# Reshaping a nanobody interface against CinA

The target is damage-inducible protein CinA from Pseudomonadota.

Target sequence: MSSHLNLTLAAKNLGHFLNTTHMRLVTAESCTGGWLGQCITDISGSSAWYDRGFITYSNAAKTDMLQVQAETIERFGAVSAEVARQMTQGALQNSLADYAIAITGVAGPTGGTTEKPVGTVYIAWQKRTQLAHVTLEYFIGNRQEIRQQAVYTALNLIPAELSAIKSA

Starting nanobody, numbered sequentially along the chain: QVQLQESGGGLVQAGGSLRLSCAASGSFESIPASGWYRQAPGKEREFVAGISRHGGTSYADSVKGRFTISRDNDTVYLQMNSLKPEDTAVYYCAAMGPPPSNRDSVGFYWGQGTQVTVSS

Co-folded model of the target and the binder:
Amino acid sequence: MSSHLNLTLAAKNLGHFLNTTHMRLVTAESCTGGWLGQCITDISGSSAWYDRGFITYSNAAKTDMLQVQAETIERFGAVSAEVARQMTQGALQNSLADYAIAITGVAGPTGGTTEKPVGTVYIAWQKRTQLAHVTLEYFIGNRQEIRQQAVYTALNLIPAELSAIKSA
Amino acid sequence: QVQLQESGGGLVQAGGSLRLSCAASGSFESIPASGWYRQAPGKEREFVAGISRHGGTSYADSVKGRFTISRDNDTVYLQMNSLKPEDTAVYYCAAMGPPPSNRDSVGFYWGQGTQVTVSS
């Protein structure tokens, strides 16, 4: 079972930022299976800053729901920066949100390769009308722990990045 | 080539504390995920604790509340409190990430291990 990660606090901090900037969020999740959206919707009043979430667990779901190109999945794999970028772009195109977060990765215990071992996770974020940013993360642990660390990281990357931009 | 070196193991009585350290030599493009595993005699190596490059932590249920993972630049620490005889094992530092060359030989790097023995 996971440890001392405070997902609720991370979600509250994200909500505070989005509320004060009058922005709305959309999420797209693969290996985390909706856990990011669940953490967000646990926050009372989150409907003011959270628009919707997509659970695109299969490759077909990524294509059907978010218009991720089948060729991109074939060429780079579902766990890739290229697919993560298309997931945020698709999430924005299919929502009213101003920001998107996407997560795709290998939660294990199987499905890893030498190039992308278990614990390899791409997290993308994108402000509408801007190019997506992608970070490649590695997490150590079992399936549940990897998924939780990915959710925690996703909740914290946007506030840190956007706070730096705002203070500039 | 990345090498990991553990220190701080030893013999301690039940209820005692130890602090393990793991120093990395060689290079990564950035500080990767780091963690600790352990292997008791006759058992498989098991996860103990992990820390991401952003500071998020996770723990096995058997050590939650007693062990704390932390890190400082190139050093990863495991503070082990309220030790039990069941914690007796060789403790291995682990790191996960690509080297600067971005070769596909990288997933996990392991240290040599340090023995922790908890007497009753």

Every structure and effect on binding described here is computed, not measured.

## The CDR2 and CDR3 loops

With the starting nanobody as the incumbent, what does T57I+D104R+V106I do? Predicted affinity falls sharply, and no reliable binding pose remains. In the incumbent, Thr57 hydrogen-bonds through its backbone to target Ser3, Val106 grazes target Thr114 and Pro117, and Asp104 has no stable partner. These sparse contacts do not explain so large a loss.

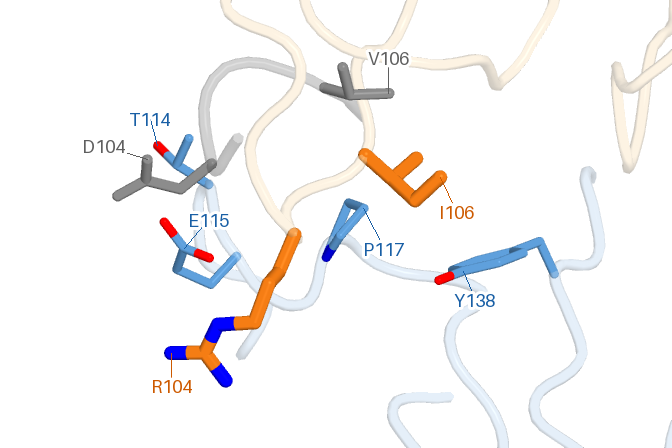
V106I and D104R near target Thr114, Glu115 and Pro117, with old side chains gray, new ones orange and target residues blue. Each close-up shows one of several predicted models, with close polar atoms joined by dashes; the discussion ignores those that don't recur across predictions.

How does M96R+V106I fare? It comes out far behind in the prediction, without a settled pose. The binder's Met96, in CDR3, lies against target Pro117, Gly119, Thr120, Tyr138 and Ile140. This largely nonpolar patch probably suits a charged arginine poorly, although V106I may also contribute.

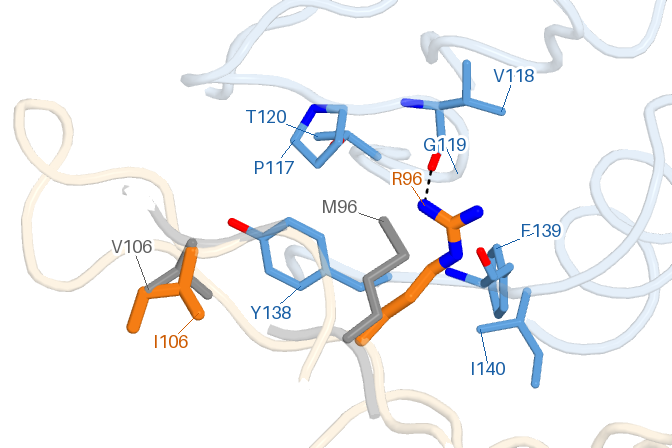
M96R and V106I beside target Pro117, Tyr138 and Ile140.

What follows from S52T+D104S? The modelled interaction gets much weaker and the pose becomes uncertain. Binder Ser52 rests against target Phe139, where threonine's extra methyl group may not fit. Binder Asp104 has no lasting contact to lose, but an effect on loop shape remains possible.

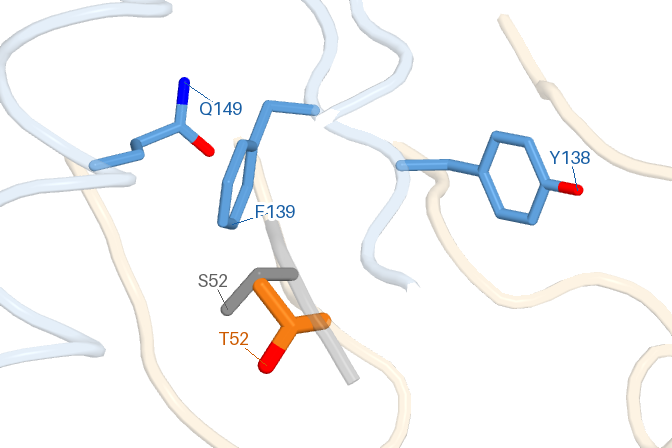
S52T beside target Tyr138, Phe139 and Gln149.

Where does Y59S+S105G leave the design? It ends far behind in the prediction, with no dependable placement. Serine removes the ring that binder Tyr59 sets against target Ser3. Binder Ser105 only brushes target Thr114, though glycine there could loosen CDR3.

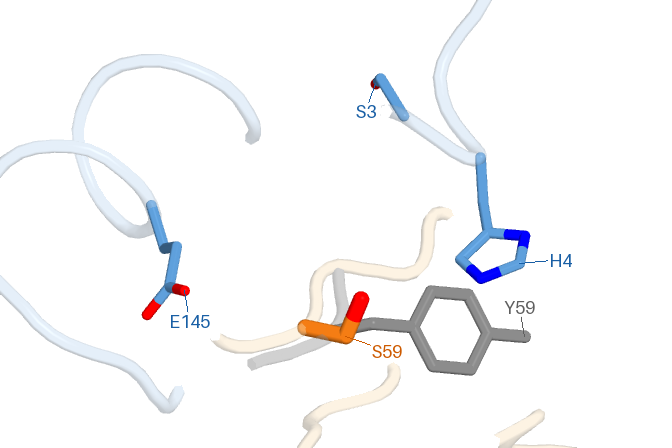
Y59S near target Ser3, His4 and Glu145.

What about S58N+D104R+S105G? This round is predicted to be damaging, and its pose is unresolved. Binder Ser58 sits just within reach of target Ser3, Glu145 and Gln149. A larger polar amide may suit that site poorly, but its effect cannot be separated from the CDR3 replacements.

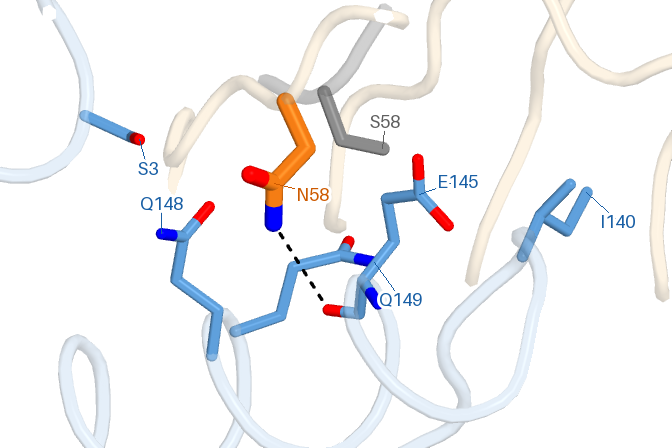
S58N near target Ser3, Glu145 and Gln149.

## Around target Tyr138 and Ile140

How does D104S+G107Q+F108H compare with the incumbent? Predicted affinity falls, and no clear pose emerges. Of the original binder residues, only Phe108 has a steady contact, with target Ile140. Histidine is smaller and more polar, so it is plausibly a poorer partner for that hydrocarbon side chain.

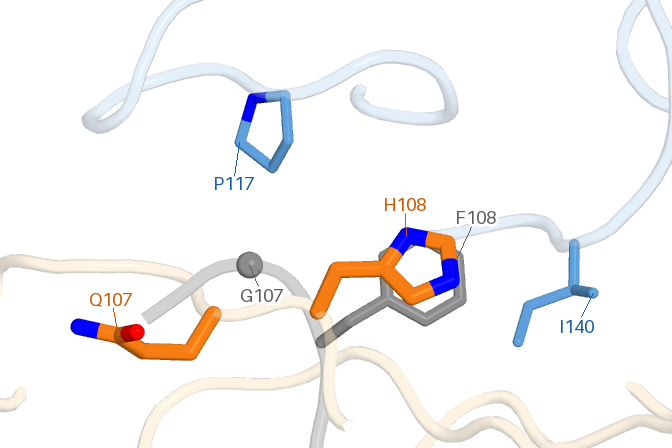
F108H and G107Q beside target Pro117 and Ile140.

What is the effect of M96L+P98K? The pair is predicted to be severely damaging, leaving the binder's placement in doubt. Binder Met96 and Pro98 both lean on target Tyr138. Leucine keeps the hydrophobic character but branches, while lysine adds charge and removes proline's backbone restraint. Either could disturb the fit.

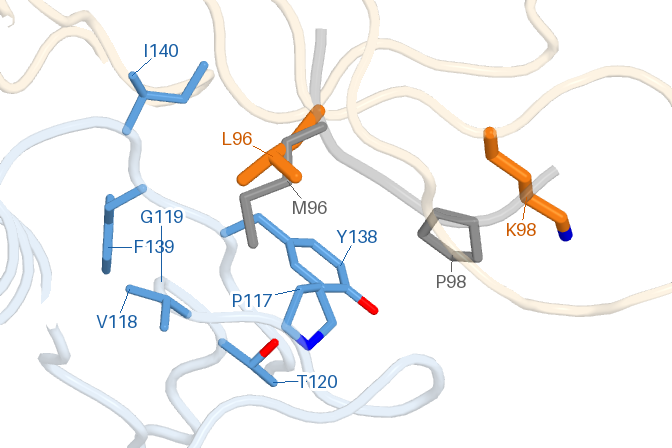
M96L and P98K near target Pro117, Tyr138 and Ile140.

Which way does S34I+M96S move the prediction? The modelled interaction gets weaker, with no trustworthy pose. Binder Ser34, in CDR1, only skims target Ile140. Added bulk there apparently does not make up for shortening binder Met96 to a polar side chain unlikely to span the same patch.

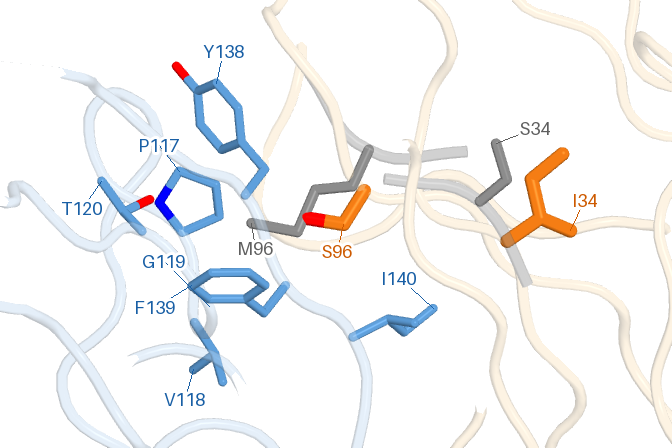
M96S and S34I near target Pro117, Tyr138 and Ile140.

## Target Glu137 and the neighboring surface

What happens with G35T+R53H? Predicted affinity drops steeply and the pose is no longer secure. Binder Arg53 forms a salt bridge with target Glu137 and a hydrogen bond to target Thr135. Histidine, shorter and mostly neutral, is unlikely to reproduce both. Threonine at binder position 35 might also crowd target Ile140.

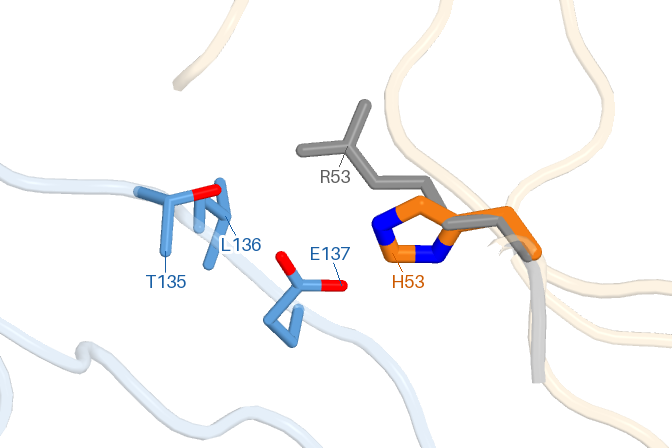
R53H, laid onto the earlier design's pose, near target Thr135, Leu136 and Glu137.

How does H54R+S58T fare? It comes out far ahead in the prediction and becomes the incumbent. Binder His54 hydrogen-bonds to and rests against target Glu137, whereas Arg54 forms a salt bridge with it and reaches target Thr153. Binder Thr58 turns serine's glancing contacts into packing against target Leu5 and Gln149.

Charge pairing and an added methyl group may both help, and this round does not separate them. Elsewhere, binder Ile31 gains a backbone hydrogen bond to target Tyr138, while binder Tyr59 and Ser105 settle against target Ser2 and Glu115, respectively.

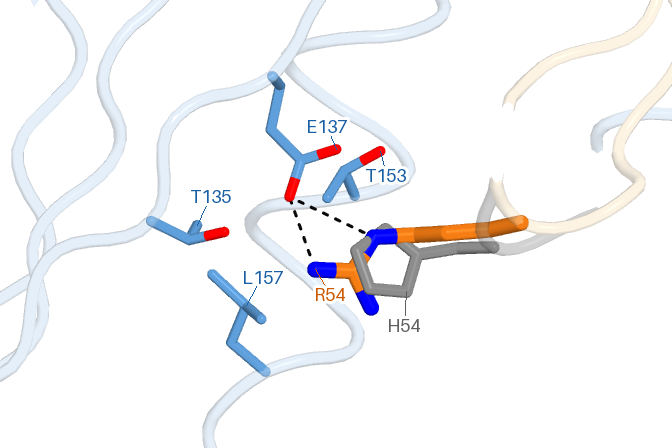
H54R beside target Thr135, Glu137 and Thr153.

With those replacements carried forward, what does G56E+M96Y+G107M do? The modelled interaction gets much weaker, and the binder finds no convincing pose. A rigid tyrosine may be too bulky where binder Met96 fits against target Pro117, Gly119, Tyr138 and Ile140. The two binder glycines make little or no contact, but replacing them could alter their loops.

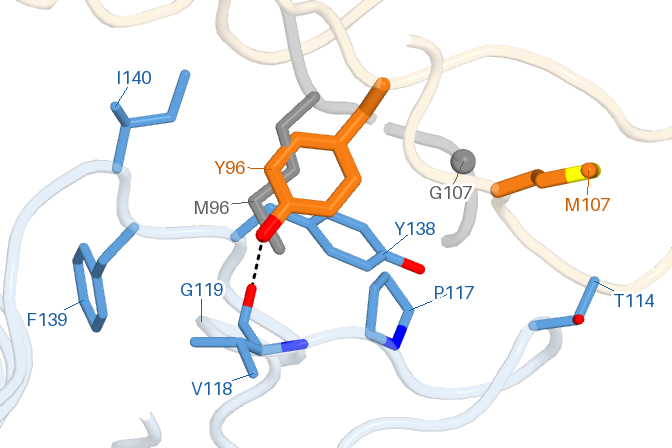
M96Y and G107M near target Pro117, Tyr138 and Ile140.

What comes of M96L+F108L? It comes out behind in the prediction. Binder Leu96 keeps methionine's target partners, but Leu108 loses phenylalanine's contact with target Pro117. Binder Ser105 and Val106 also lose their packing and backbone hydrogen bond, respectively, with target Glu115. A looser CDR3 seems to outweigh new contacts with target Phe139 and His4.

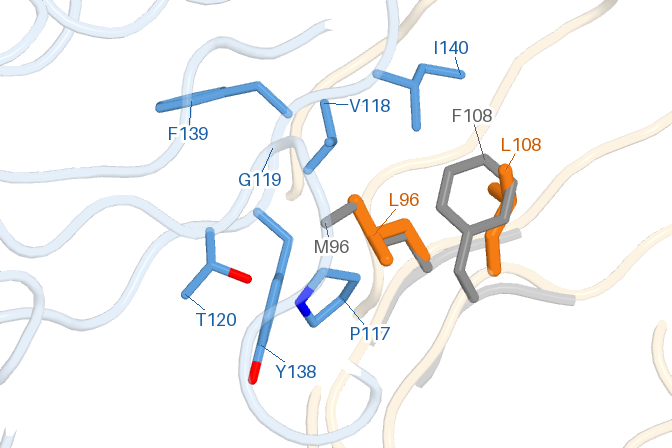
M96L and F108L beside target Pro117, Tyr138 and Ile140.

How does the prediction respond to R53P+Y59L+M96K? Computed affinity falls heavily, and the pose is undetermined. Proline cannot keep binder Arg53's salt bridge to target Glu137, leucine removes the binder ring beside target Ser2, and lysine brings charge to the patch around target Ile140. Any of these could be costly.

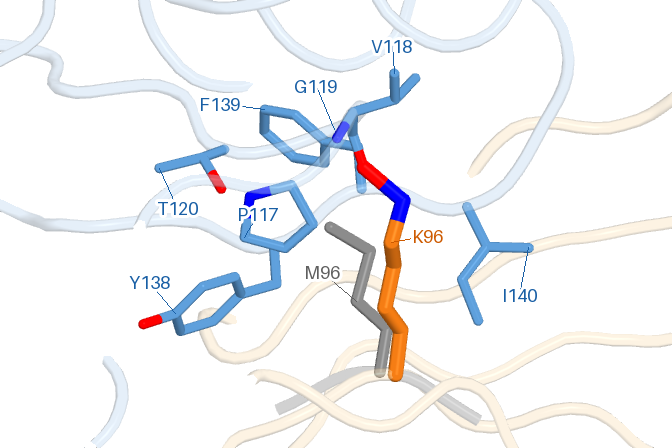
M96K near target Pro117, Tyr138 and Ile140.

What does S30K+R54F+G97P bring? This round is predicted to be strongly damaging, and the pose shifts. Binder Phe54 lacks the salt bridge to target Glu137 and instead meets target Trp125, His133, Leu157, Ile158 and Glu161. Binder positions 30, 31, 33 and 97 all lose contact with target Tyr138. The new packing thus appears to reflect a displaced binder.

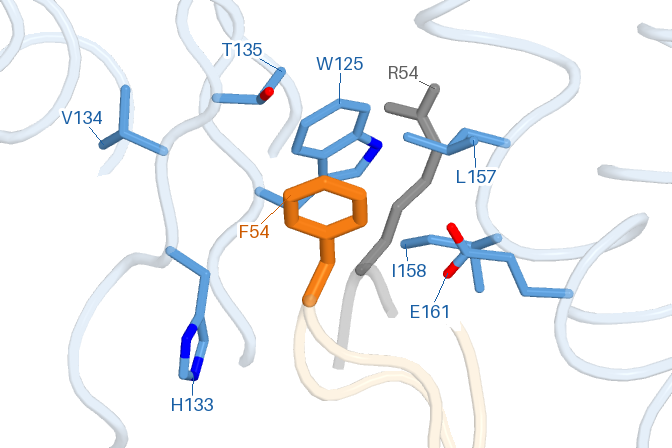
R54F, with the old binder laid onto the new pose, near target Trp125, His133 and Leu157.

Where does R54K+T57I+D104N stand? It trails the incumbent in the prediction. Binder Lys54 keeps the salt bridge to target Glu137, but Ile57 gives up threonine's hydrogen bond to the backbone of target Ser3, and Asn104 has no stable partner. Binder Ile31 and Arg53 also lose hydrogen bonds to target Tyr138 and Thr135, respectively. These losses may outweigh gains such as a hydrogen bond from binder Ser52 to target Gln149.

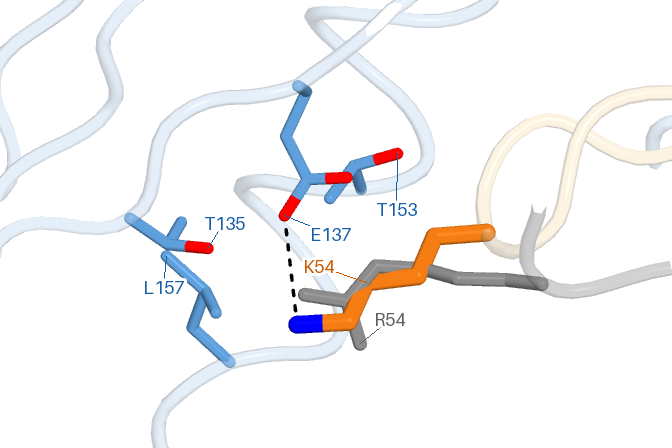
R54K beside target Glu137 and Thr153.

## The target's N-terminus and adjacent helix

What is the result of G56Y+T58V+Y59W? Predicted affinity rises, and this variant becomes the incumbent. Where binder Gly56 has no steady contact, Tyr56 lies against target Leu5, Tyr152 and Thr153 and hydrogen-bonds to target Asn156. Binder Val58 keeps threonine's contact with target Gln149 and trades Leu5 for Ser3 and Glu145.

Binder Trp59 extends tyrosine's coverage of target Ser2 to Ser3 and His4, and bonds to Ser2 backbone to backbone. The broader packing probably outweighs the loss of the binder arginines' contacts with target Thr135 and Thr153, though no single replacement can take the credit.

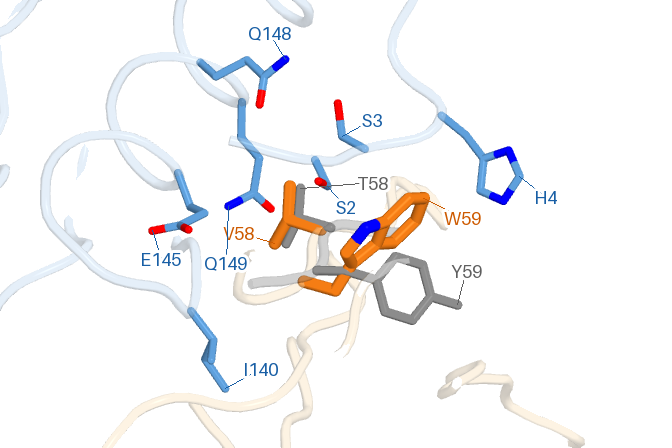
T58V and Y59W near target Ser2, Ser3, His4, Glu145 and Gln149.

On that background, what does V58I+V106A do? The modelled interaction gets much weaker. Binder Ile58 keeps target Glu145 and Gln149 but loses Ser3, and neighboring binder Trp59 loses its backbone bond to target Ser2. Binder Ala106 retains its backbone bond to target Glu115 but no longer reaches Leu136. Binder Ile31 and Arg53 also let go of target Tyr138. Too much bulk at 58, too little at 106, or both could be responsible.

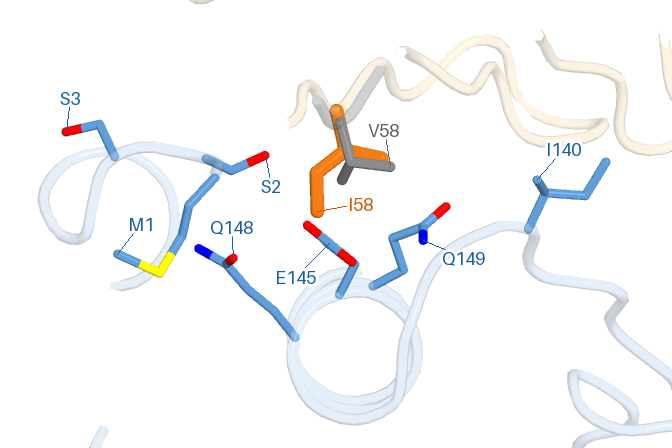
V58I near target Ser2, Ser3, Glu145 and Gln149.

## The whole interface

The best design carries H54R+G56Y+S58V+Y59W and comes out far ahead of the start in the prediction, with a confidently modelled interface.

Final sequence: QVQLQESGGGLVQAGGSLRLSCAASGSFESIPASGWYRQAPGKEREFVAGISRRGYTVWADSVKGRFTISRDNDTVYLQMNSLKPEDTAVYYCAAMGPPPSNRDSVGFYWGQGTQVTVSS

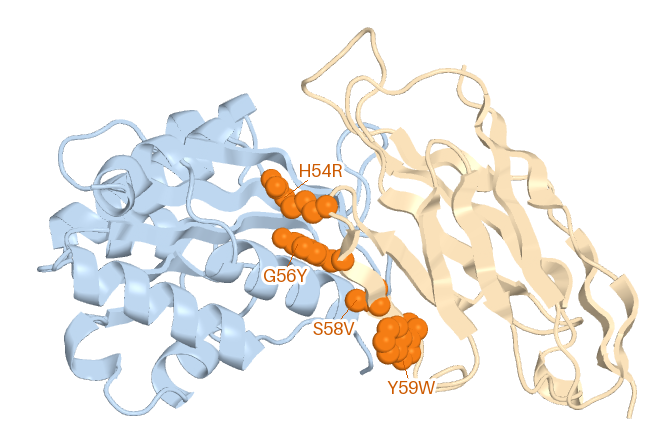
The final complex, with the target pale blue, the binder pale orange and side chains that differ from the start as orange spheres.

The predictions favor a nonpolar core over target Pro117, Tyr138 and Ile140, supplied by binder Ala33, Tyr37, Phe47, Met96, Pro98, Val106 and Phe108. Flexible, uncharged methionine looks safest at 96: every variant replacing it falls behind, although each also carries other changes.

In the binder's CDR2, they favor a small serine at 52 against target Phe139 and arginines at 53 and 54 facing target Glu137. Aromatic side chains at binder positions 56 and 59 cover the target's helix and N-terminus, with a compact valine or threonine at 58.

The predictions argue against charge at binder position 96, removing either arginine's charge, shrinking residues 59, 106 or 108, and giving up Thr57's hydroxyl. Because the replacements always come in combinations, each of these preferences is an inference.